Refining an antibody against a carboxymuconolactone decarboxylase-like protein

A helical methionine with lysines close on either side marked this site on the target, a carboxymuconolactone decarboxylase-like domain-containing protein from Pseudomonadota. The binder was an antibody Fv. All structures and binding effects described here came from computation, not experiment.

Target sequence: MSNAYAIKDLPFLTIETTAGKARSLLESAKRQMGFVPKMYGAMANEPALCEAYASGYAAFRQECRFTPLEQEVIFLAVSHWNGCNYCMAAHSFVADKMSKVPPDVTEAIRDGRPIPDGKLQALAEFTRVMLEKRGRPDETDARAFFAAGYDEKNILGIILAISVKTISNYTNHVFHTPVDEVFQDRVWPSAA

Starting antibody: VH: QVQLVQSGAEVKKPGSSVKVSCKASGYDSTVNIIHWVRQAPGQGLEWMGIIFRWFYITYYNQRFKGRVTITADESTSTAYMELSSLRSEDTAVYYCARQENMFSPPEYWGQGTLVTVSS VL: DIVMTQTPLSLSVTPGQPASISCRSSQSLVDKDGEIRLHWYLQKPGQSPQLLIYKFSNRASGVPDRFSGSGSGTDFTLKISRVEAEDVGVYYCMQTDDVELTFGQGTKLEIK

Computed backbone of the complex, before any changes:
Amino acid sequence: MSNAYAIKDLPFLTIETTAGKARSLLESAKRQMGFVPKMYGAMANEPALCEAYASGYAAFRQECRFTPLEQEVIFLAVSHWNGCNYCMAAHSFVADKMSKVPPDVTEAIRDGRPIPDGKLQALAEFTRVMLEKRGRPDETDARAFFAAGYDEKNILGIILAISVKTISNYTNHVFHTPVDEVFQDRVWPSAA
Amino acid sequence: QVQLVQSGAEVKKPGSSVKVSCKASGYDSTVNIIHWVRQAPGQGLEWMGIIFRWFYITYYNQRFKGRVTITADESTSTAYMELSSLRSEDTAVYYCARQENMFSPPEYWGQGTLVTVSS
Amino acid sequence: DIVMTQTPLSLSVTPGQPASISCRSSQSLVDKDGEIRLHWYLQKPGQSPQLLIYKFSNRASGVPDRFSGSGSGTDFTLKISRVEAEDVGVYYCMQTDDVELTFGQGTKLEIK
Repeated sequence: MSNAYAIKDLPFLTIETTAGKARSLLESAKRQMGFVPKMYGAMANEPALCEAYASGYAAFRQECRFTPLEQEVIFLAVSHWNGCNYCMAAHSFVADKMSKVPPDVTEAIRDGRPIPDGKLQALAEFTRVMLEKRGRPDETDARAFFAAGYDEKNILGIILAISVKTISNYTNHVFHTPVDEVFQDRVWPSAA
Repeated sequence: QVQLVQSGAEVKKPGSSVKVSCKASGYDSTVNIIHWVRQAPGQGLEWMGIIFRWFYITYYNQRFKGRVTITADESTSTAYMELSSLRSEDTAVYYCARQENMFSPPEYWGQGTLVTVSS
Repeated sequence: DIVMTQTPLSLSVTPGQPASISCRSSQSLVDKDGEIRLHWYLQKPGQSPQLLIYKFSNRASGVPDRFSGSGSGTDFTLKISRVEAEDVGVYYCMQTDDVELTFGQGTKLEIK
């Protein structure tokens, strides 16, 4: 049974169908990526949202002292918690093709199983606790995270990651964003 | 179609740094996925690192112990590789190579930049 | 770490005769998607490397059909059915895990 969409009239914008700031944002995405992801077409209906996503995403990747592997673990954990099919596919692709995340780690996250690496498990678990408790972890919740070698500044980095992925996860939910062709081999849940 | 034009040859002293540029031109001049590879005189090809622009991800060959920095500037369609703390064994021709997508190997290579490290 | 071993390291061939170059990897090159990411490059004297064969057996655009690639798992072969003067240079096999590139040592092909 398909659900009625909360957003009925806003399209997936393209460079050809936009003007002004929205068009500039999509043109920038195409220059950087070689194509305009469907998610950006949705976000650009509100240029402030698209710009906030792009800048926060870049800042998280470049400045928050996580390795590319750890960044994907965080993004996959947030997207799994929020149930975002688009971001699970996209970040599974990045994890496998760019960030060198071991396949057993990616699959554990996709299946909701414990990660077979103690440090990465502590990272993913703390991320999920932040989401579950709406930013109110207690001393016990943080114990394994700090013991794994993360610090208090890393908590702030996770807040940024959660914020960034909430923008993309929620946008994809309200638009029912189709998964771009490049991510099709990593659709989630996996086909049987 | 796509051409990668690198900066000219450089002569450097030990302990200094070098920054080699790689400008893309032609049909699609984006610098989305760029590798850097070097070749010492009379030797084979050695991978140095990669930048994936659209996810802001870089990886470096650990043999360089943090001496390599790879960046890109979309406004000028130019990628850069900076190698610091130069040693005489860093004398080599440095190539940039562009990978068109995640499913194919690097196809377009720059002409190479000779970096000579000597006193 | 993966090691790519080429044999022979040097090859002298009479024009018109065939040539064969082997590349062996220390571990299987089949990825989780079933793709074999083994590629061949030619570096002609004074030039940059150029792609010859991708995904072990597919000729790159503009590469003559006298070049062919074959192999499976860990053992791969580049064949030239009739060597021509323009084929001189150093041949490299290369594998990738989508991030890192690992080259063989190279095989220098010369004309007798």

Antibody residues are labelled heavy or light and numbered sequentially along each chain. At the start, heavy F52, W54, F55, I57 and M102 gathered around that methionine, target M98, while acidic light-chain residues paired with target K97 and K100. Each candidate was made from, and compared with, the baseline: the best design so far.

1. Heavy M102W was paired with light D98T. The CDR-H3 methionine had rested against target F93, K97 and M98, and the aspartate had formed a salt bridge with target K97. Predicted affinity fell. The complex could not be modelled reliably, so crowding by tryptophan was only a possible cause.

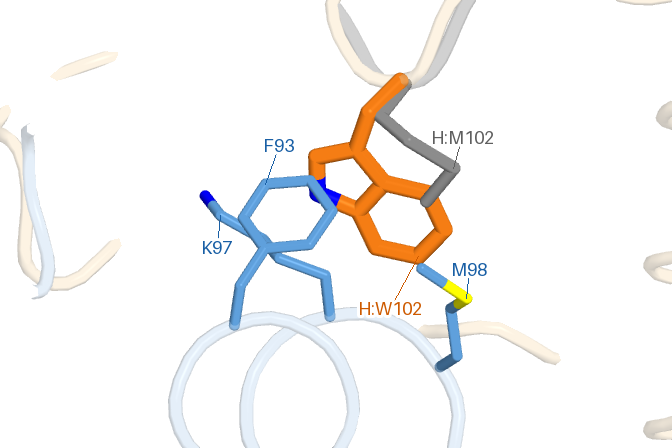
Heavy M102W is shown with the old side chain gray, the new one orange, and target F93, K97 and M98 blue. These views use one predicted model apiece and draw its polar contacts as dashes; the text follows the consensus of the predictions, so the two can differ.

2. Heavy N32G, F52P and Y59F came with light D97S. In order, the old residues had grazed target R31, Q32 and G34, contacted target M98, leaned on target K100, and formed a salt bridge with that lysine. The set was predicted to be deleterious. No dependable structure emerged, though proline may have distorted CDR-H2.

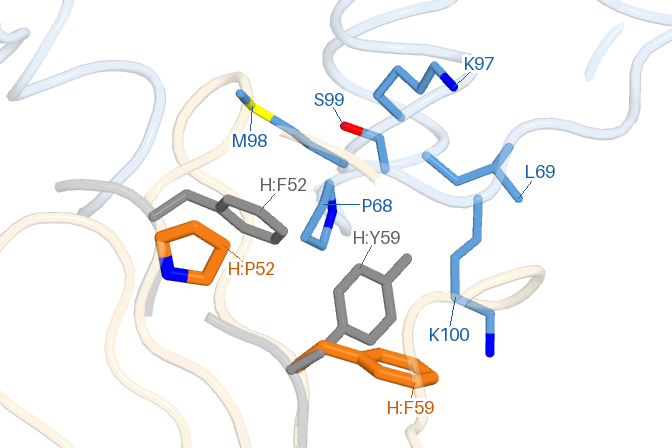
Heavy Y59F and F52P are laid onto the earlier pose beside target P68, L69, K97, M98, S99 and K100.

3. Heavy I57Y and light D97R replaced an isoleucine nestled among target R61, P68 and M98 and the aspartate paired with target K100. Predicted affinity fell sharply. The binding geometry was uncertain, but tyrosine may have been too bulky, and arginine may have repelled the target's lysines.

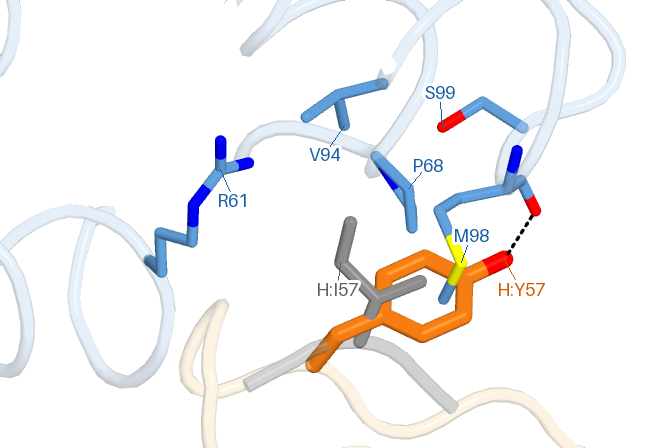
Heavy I57Y appears with target R61, P68, V94, M98 and S99.

4. Heavy R53E, Y56R and F103Y joined light D98T. Heavy R53 and F103 had skimmed target Q32 and F93, respectively. Heavy Y56 had hydrogen-bonded to target Q32 and lain against target Y57, A58 and R61, while light D98 had paired with target K97. The combination was predicted to be neutral and was not kept. Heavy R56 preserved the packing and reached target Q62, and heavy Y103 met target K97, perhaps offsetting lost light-chain salt bridges.

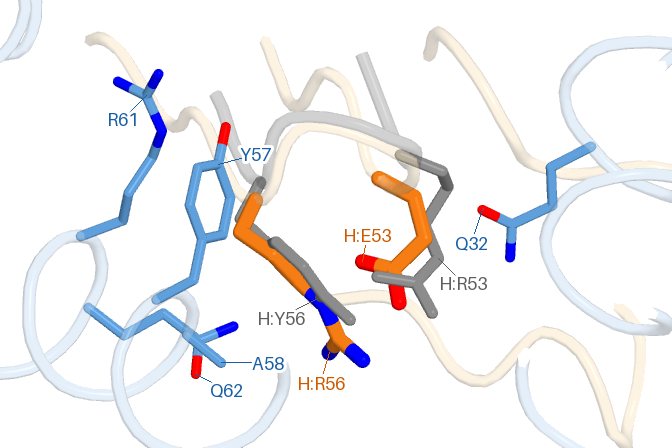
Heavy Y56R and R53E appear with target Q32, Y57, A58, R61 and Q62.

5. Heavy F52Y added a hydroxyl to a ring touching target M98, and light D97K reversed a charge paired with target K100. These changes were expected to reduce affinity. No trustworthy complex was obtained, but as in candidate 3, a positive charge near the target's lysines was a plausible liability.

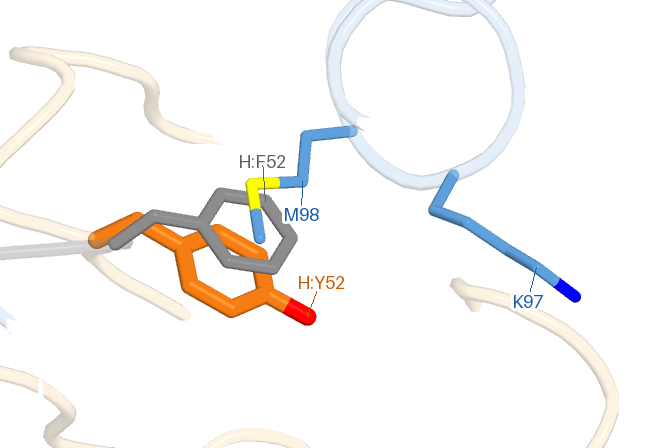
Heavy F52Y is drawn beside target K97 and M98.

6. Heavy N32R, W54K and M102I accompanied light K32S. Heavy N32 had brushed target R31, Q32 and G34; heavy W54 had covered target M33 and M98; heavy M102 had contacted target F93, K97 and M98. Light K32 had paired with target D96, near the like charge of target R186. Predicted affinity fell steeply, and the antibody could not be placed with confidence. Putting lysine against nonpolar methionines may have contributed.

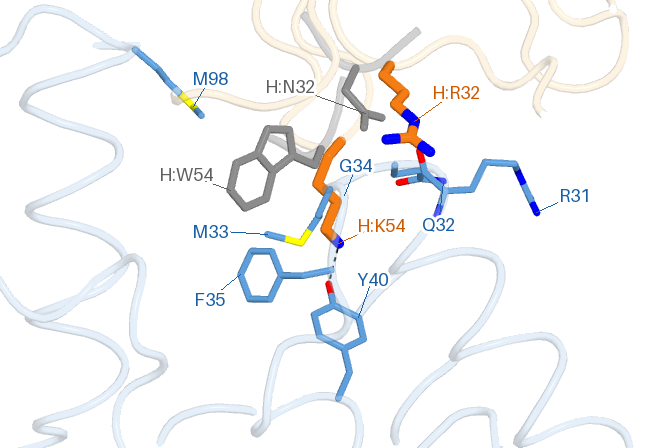
Heavy W54K and N32R appear with target R31, Q32, M33, G34, F35, Y40 and M98.

7. Heavy N32R and W54F changed the asparagine bordering target R31, Q32 and G34 and the tryptophan on target M33 and M98. Predicted affinity rose greatly, and this candidate became the baseline. Heavy F54 settled among target L25, S28, A29, Q32, M33 and Y40, with a backbone hydrogen bond to Q32. Heavy R32 lay against target R31 and Q32 and hydrogen-bonded to the R31 backbone despite their like charges. The smaller ring probably fitted a hollow that tryptophan could not, although neither change was tested alone.

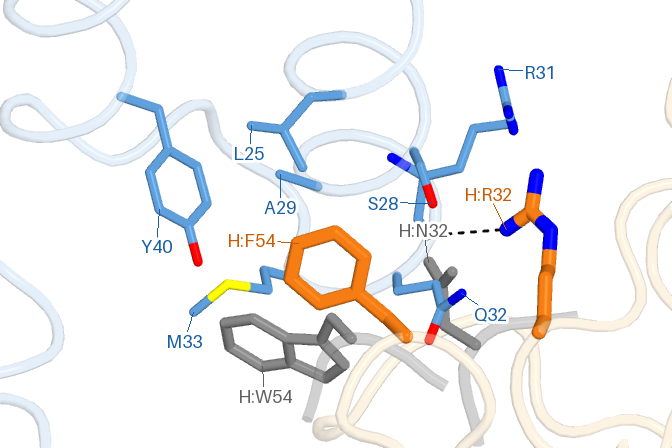
Heavy W54F and N32R appear with target L25, S28, A29, R31, Q32, M33 and Y40.

8. Heavy F54I replaced that newly seated ring, and light D33E lengthened an aspartate paired with target K97 and R186. The pair was predicted to be deleterious. Isoleucine touched only target M33, and glutamate found no lasting partner. The branched side chain likely filled the hollow poorly, though the lost salt bridges were another possible cause.

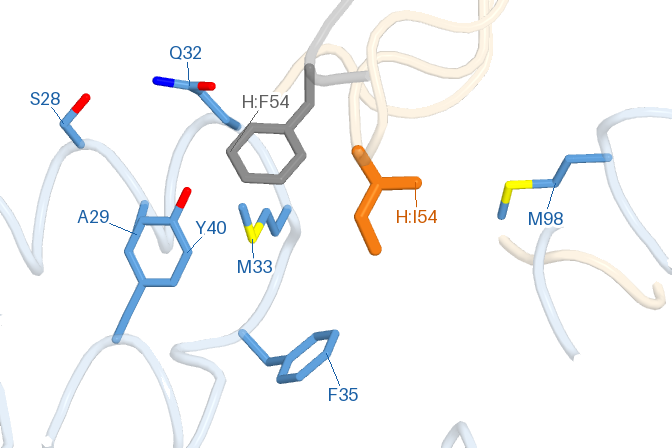
Heavy F54I is shown with target S28, A29, Q32, M33, F35, Y40 and M98.

9. Heavy R32L and N101A removed the arginine on target R31 and Q32 and an asparagine skimming target Q32 and M33. Predicted affinity held about level, so the baseline stayed. Leucine retained the packing without the hydrogen bond, suggesting that arginine's charged tip was dispensable.

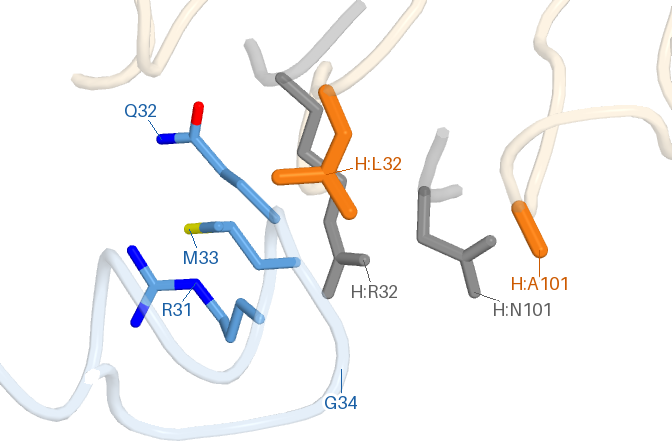
Heavy R32L and N101A appear with target R31, Q32, M33 and G34.

10. Light D31S and D98K replaced aspartates that had both formed salt bridges with target K97. This candidate was expected to reduce affinity severely. Its contacts could not be established. Because light D98T had been tolerated in candidate 4, charge reversal or the combined loss of both acids seemed the likelier explanation.

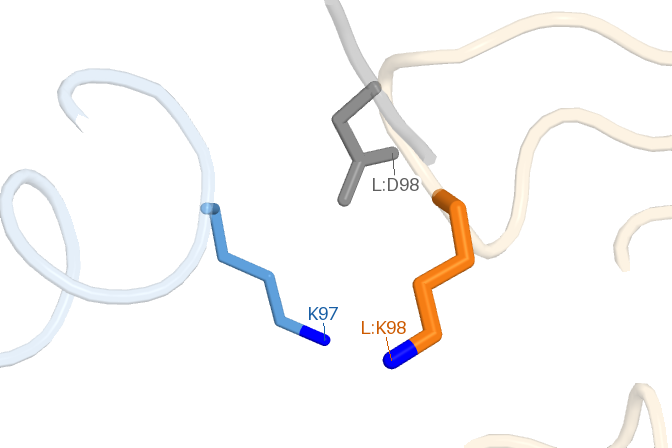
Light D98K is drawn with target K97.

11. Heavy R53Y altered a residue grazing target Q32, while light D33G removed an acid paired with target K97 and R186 but close to target D185. The changes were predicted to be neutral and were left behind. Tyrosine remained peripheral, and glycine made no persistent contact. Light D33 thus appeared expendable, pointing to heavy F54I as the main cost in candidate 8.

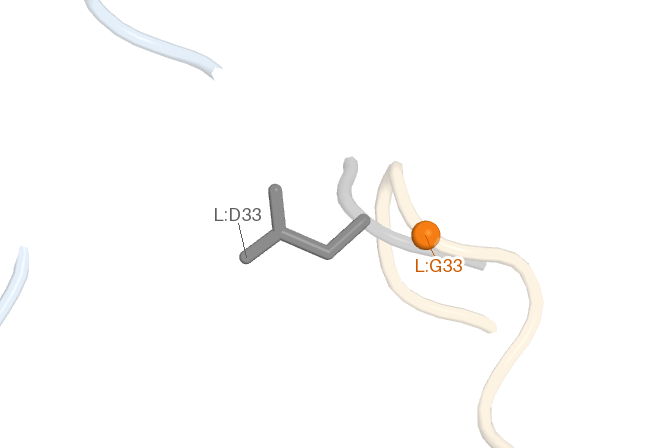
Light D33G is shown with the old binder laid onto the new pose and no target residue near enough to draw.

12. Heavy T30E, F52Y and T58A were combined with light V99P. Heavy T30 had hydrogen-bonded to target R31, heavy F52 had contacted target M98, and heavy T58 had brushed target P68. Light V99 had rested on target M98 and K100. Predicted affinity rose, and all these changes entered the baseline. Heavy E30 formed a salt bridge with target R31, heavy Y52 and A58 kept their predecessors' contacts, and light P99 stayed on target K100. The new charge pair or a stiffer CDR-L3 may have helped. The tolerance of heavy Y52 also cast further suspicion on light D97K in candidate 5.

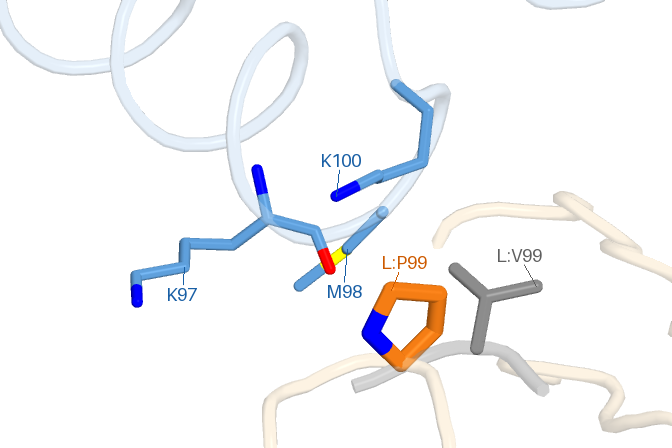
Light V99P appears with target K97, M98 and K100.

13. Heavy R32H and I57M replaced the arginine against target R31 and Q32 and the isoleucine among target R61, P68 and M98. A large fall in predicted affinity followed. Histidine kept only target Q32, methionine traded target P68 for V94 and S99, and heavy M102 lost a backbone hydrogen bond to target Q32. Together with candidate 3, this suggested that isoleucine's shape mattered, though losing contact with target R31 could also have hurt.

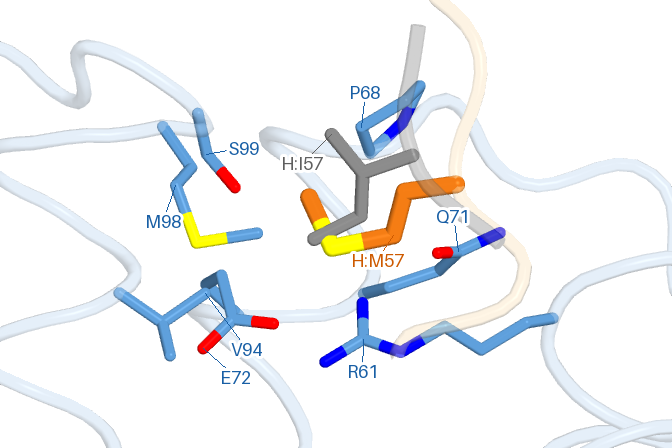
Heavy I57M is shown with target R61, P68, Q71, E72, V94, M98 and S99.

14. Light E100D and L101R changed CDR-L3 residues that had no stable target contact in the baseline. The pair was predicted to be beneficial and was carried forward. Light D100 formed a salt bridge with target K100, while light R101 only grazed target K97. That lysine gained a salt bridge from light D31 and a backbone hydrogen bond from light D97. The changes may have aligned the acidic loops better with the target's lysines.

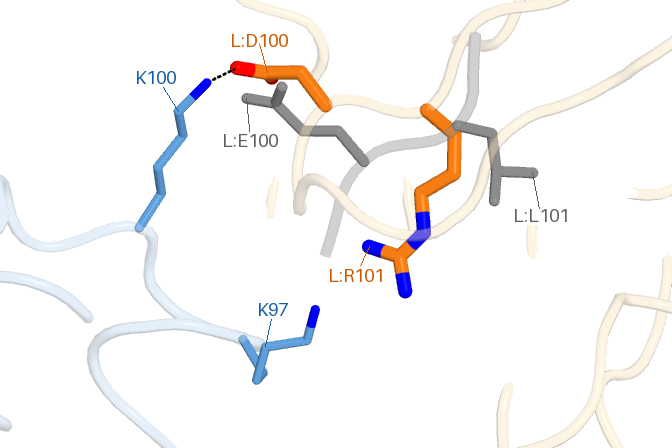
Light E100D and L101R appear with target K97 and K100, with the old binder laid onto the new pose.

Candidate 14 was the best overall, with a confidently modelled interface and predicted affinity far above the start. It carried heavy T30E, N32R, F52Y, W54F and T58A, and light V99P, E100D and L101R.

Final antibody: VH: QVQLVQSGAEVKKPGSSVKVSCKASGYDSEVRIIHWVRQAPGQGLEWMGIIYRFFYIAYYNQRFKGRVTITADESTSTAYMELSSLRSEDTAVYYCARQENMFSPPEYWGQGTLVTVSS VL: DIVMTQTPLSLSVTPGQPASISCRSSQSLVDKDGEIRLHWYLQKPGQSPQLLIYKFSNRASGVPDRFSGSGSGTDFTLKISRVEAEDVGVYYCMQTDDPDRTFGQGTKLEIK

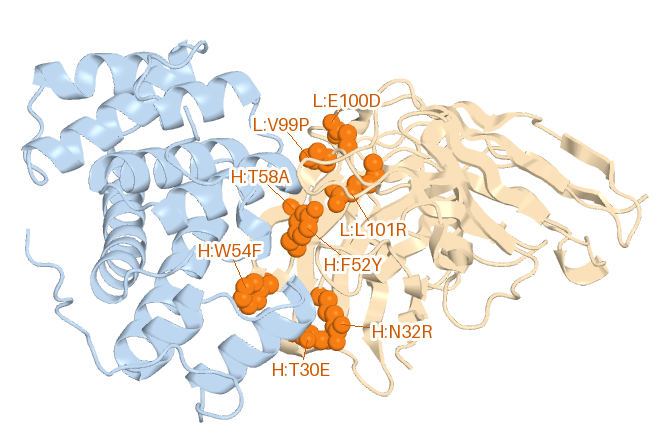
The final complex is shown with the target pale blue, the binder pale orange, and side chains that differ from the start as orange spheres.

The predictions favored a largely nonpolar heavy-chain core around target M33 and M98: aromatic rings at heavy 52 and 55, isoleucine at 57, methionine at 102, and phenylalanine at 54 reaching toward target L25 and Y40. Beside target R31, they favored an acid at heavy 30 and a side chain able to pack, such as arginine or leucine, at heavy 32. Target K97 and K100 were best matched by aspartates at light 31, 97, 98 and 100. Although changes were always tested in groups, the predictions argued against positive charges at light 97 or 98, lysine or isoleucine at heavy 54, and the replacements tried for heavy I57 and M102.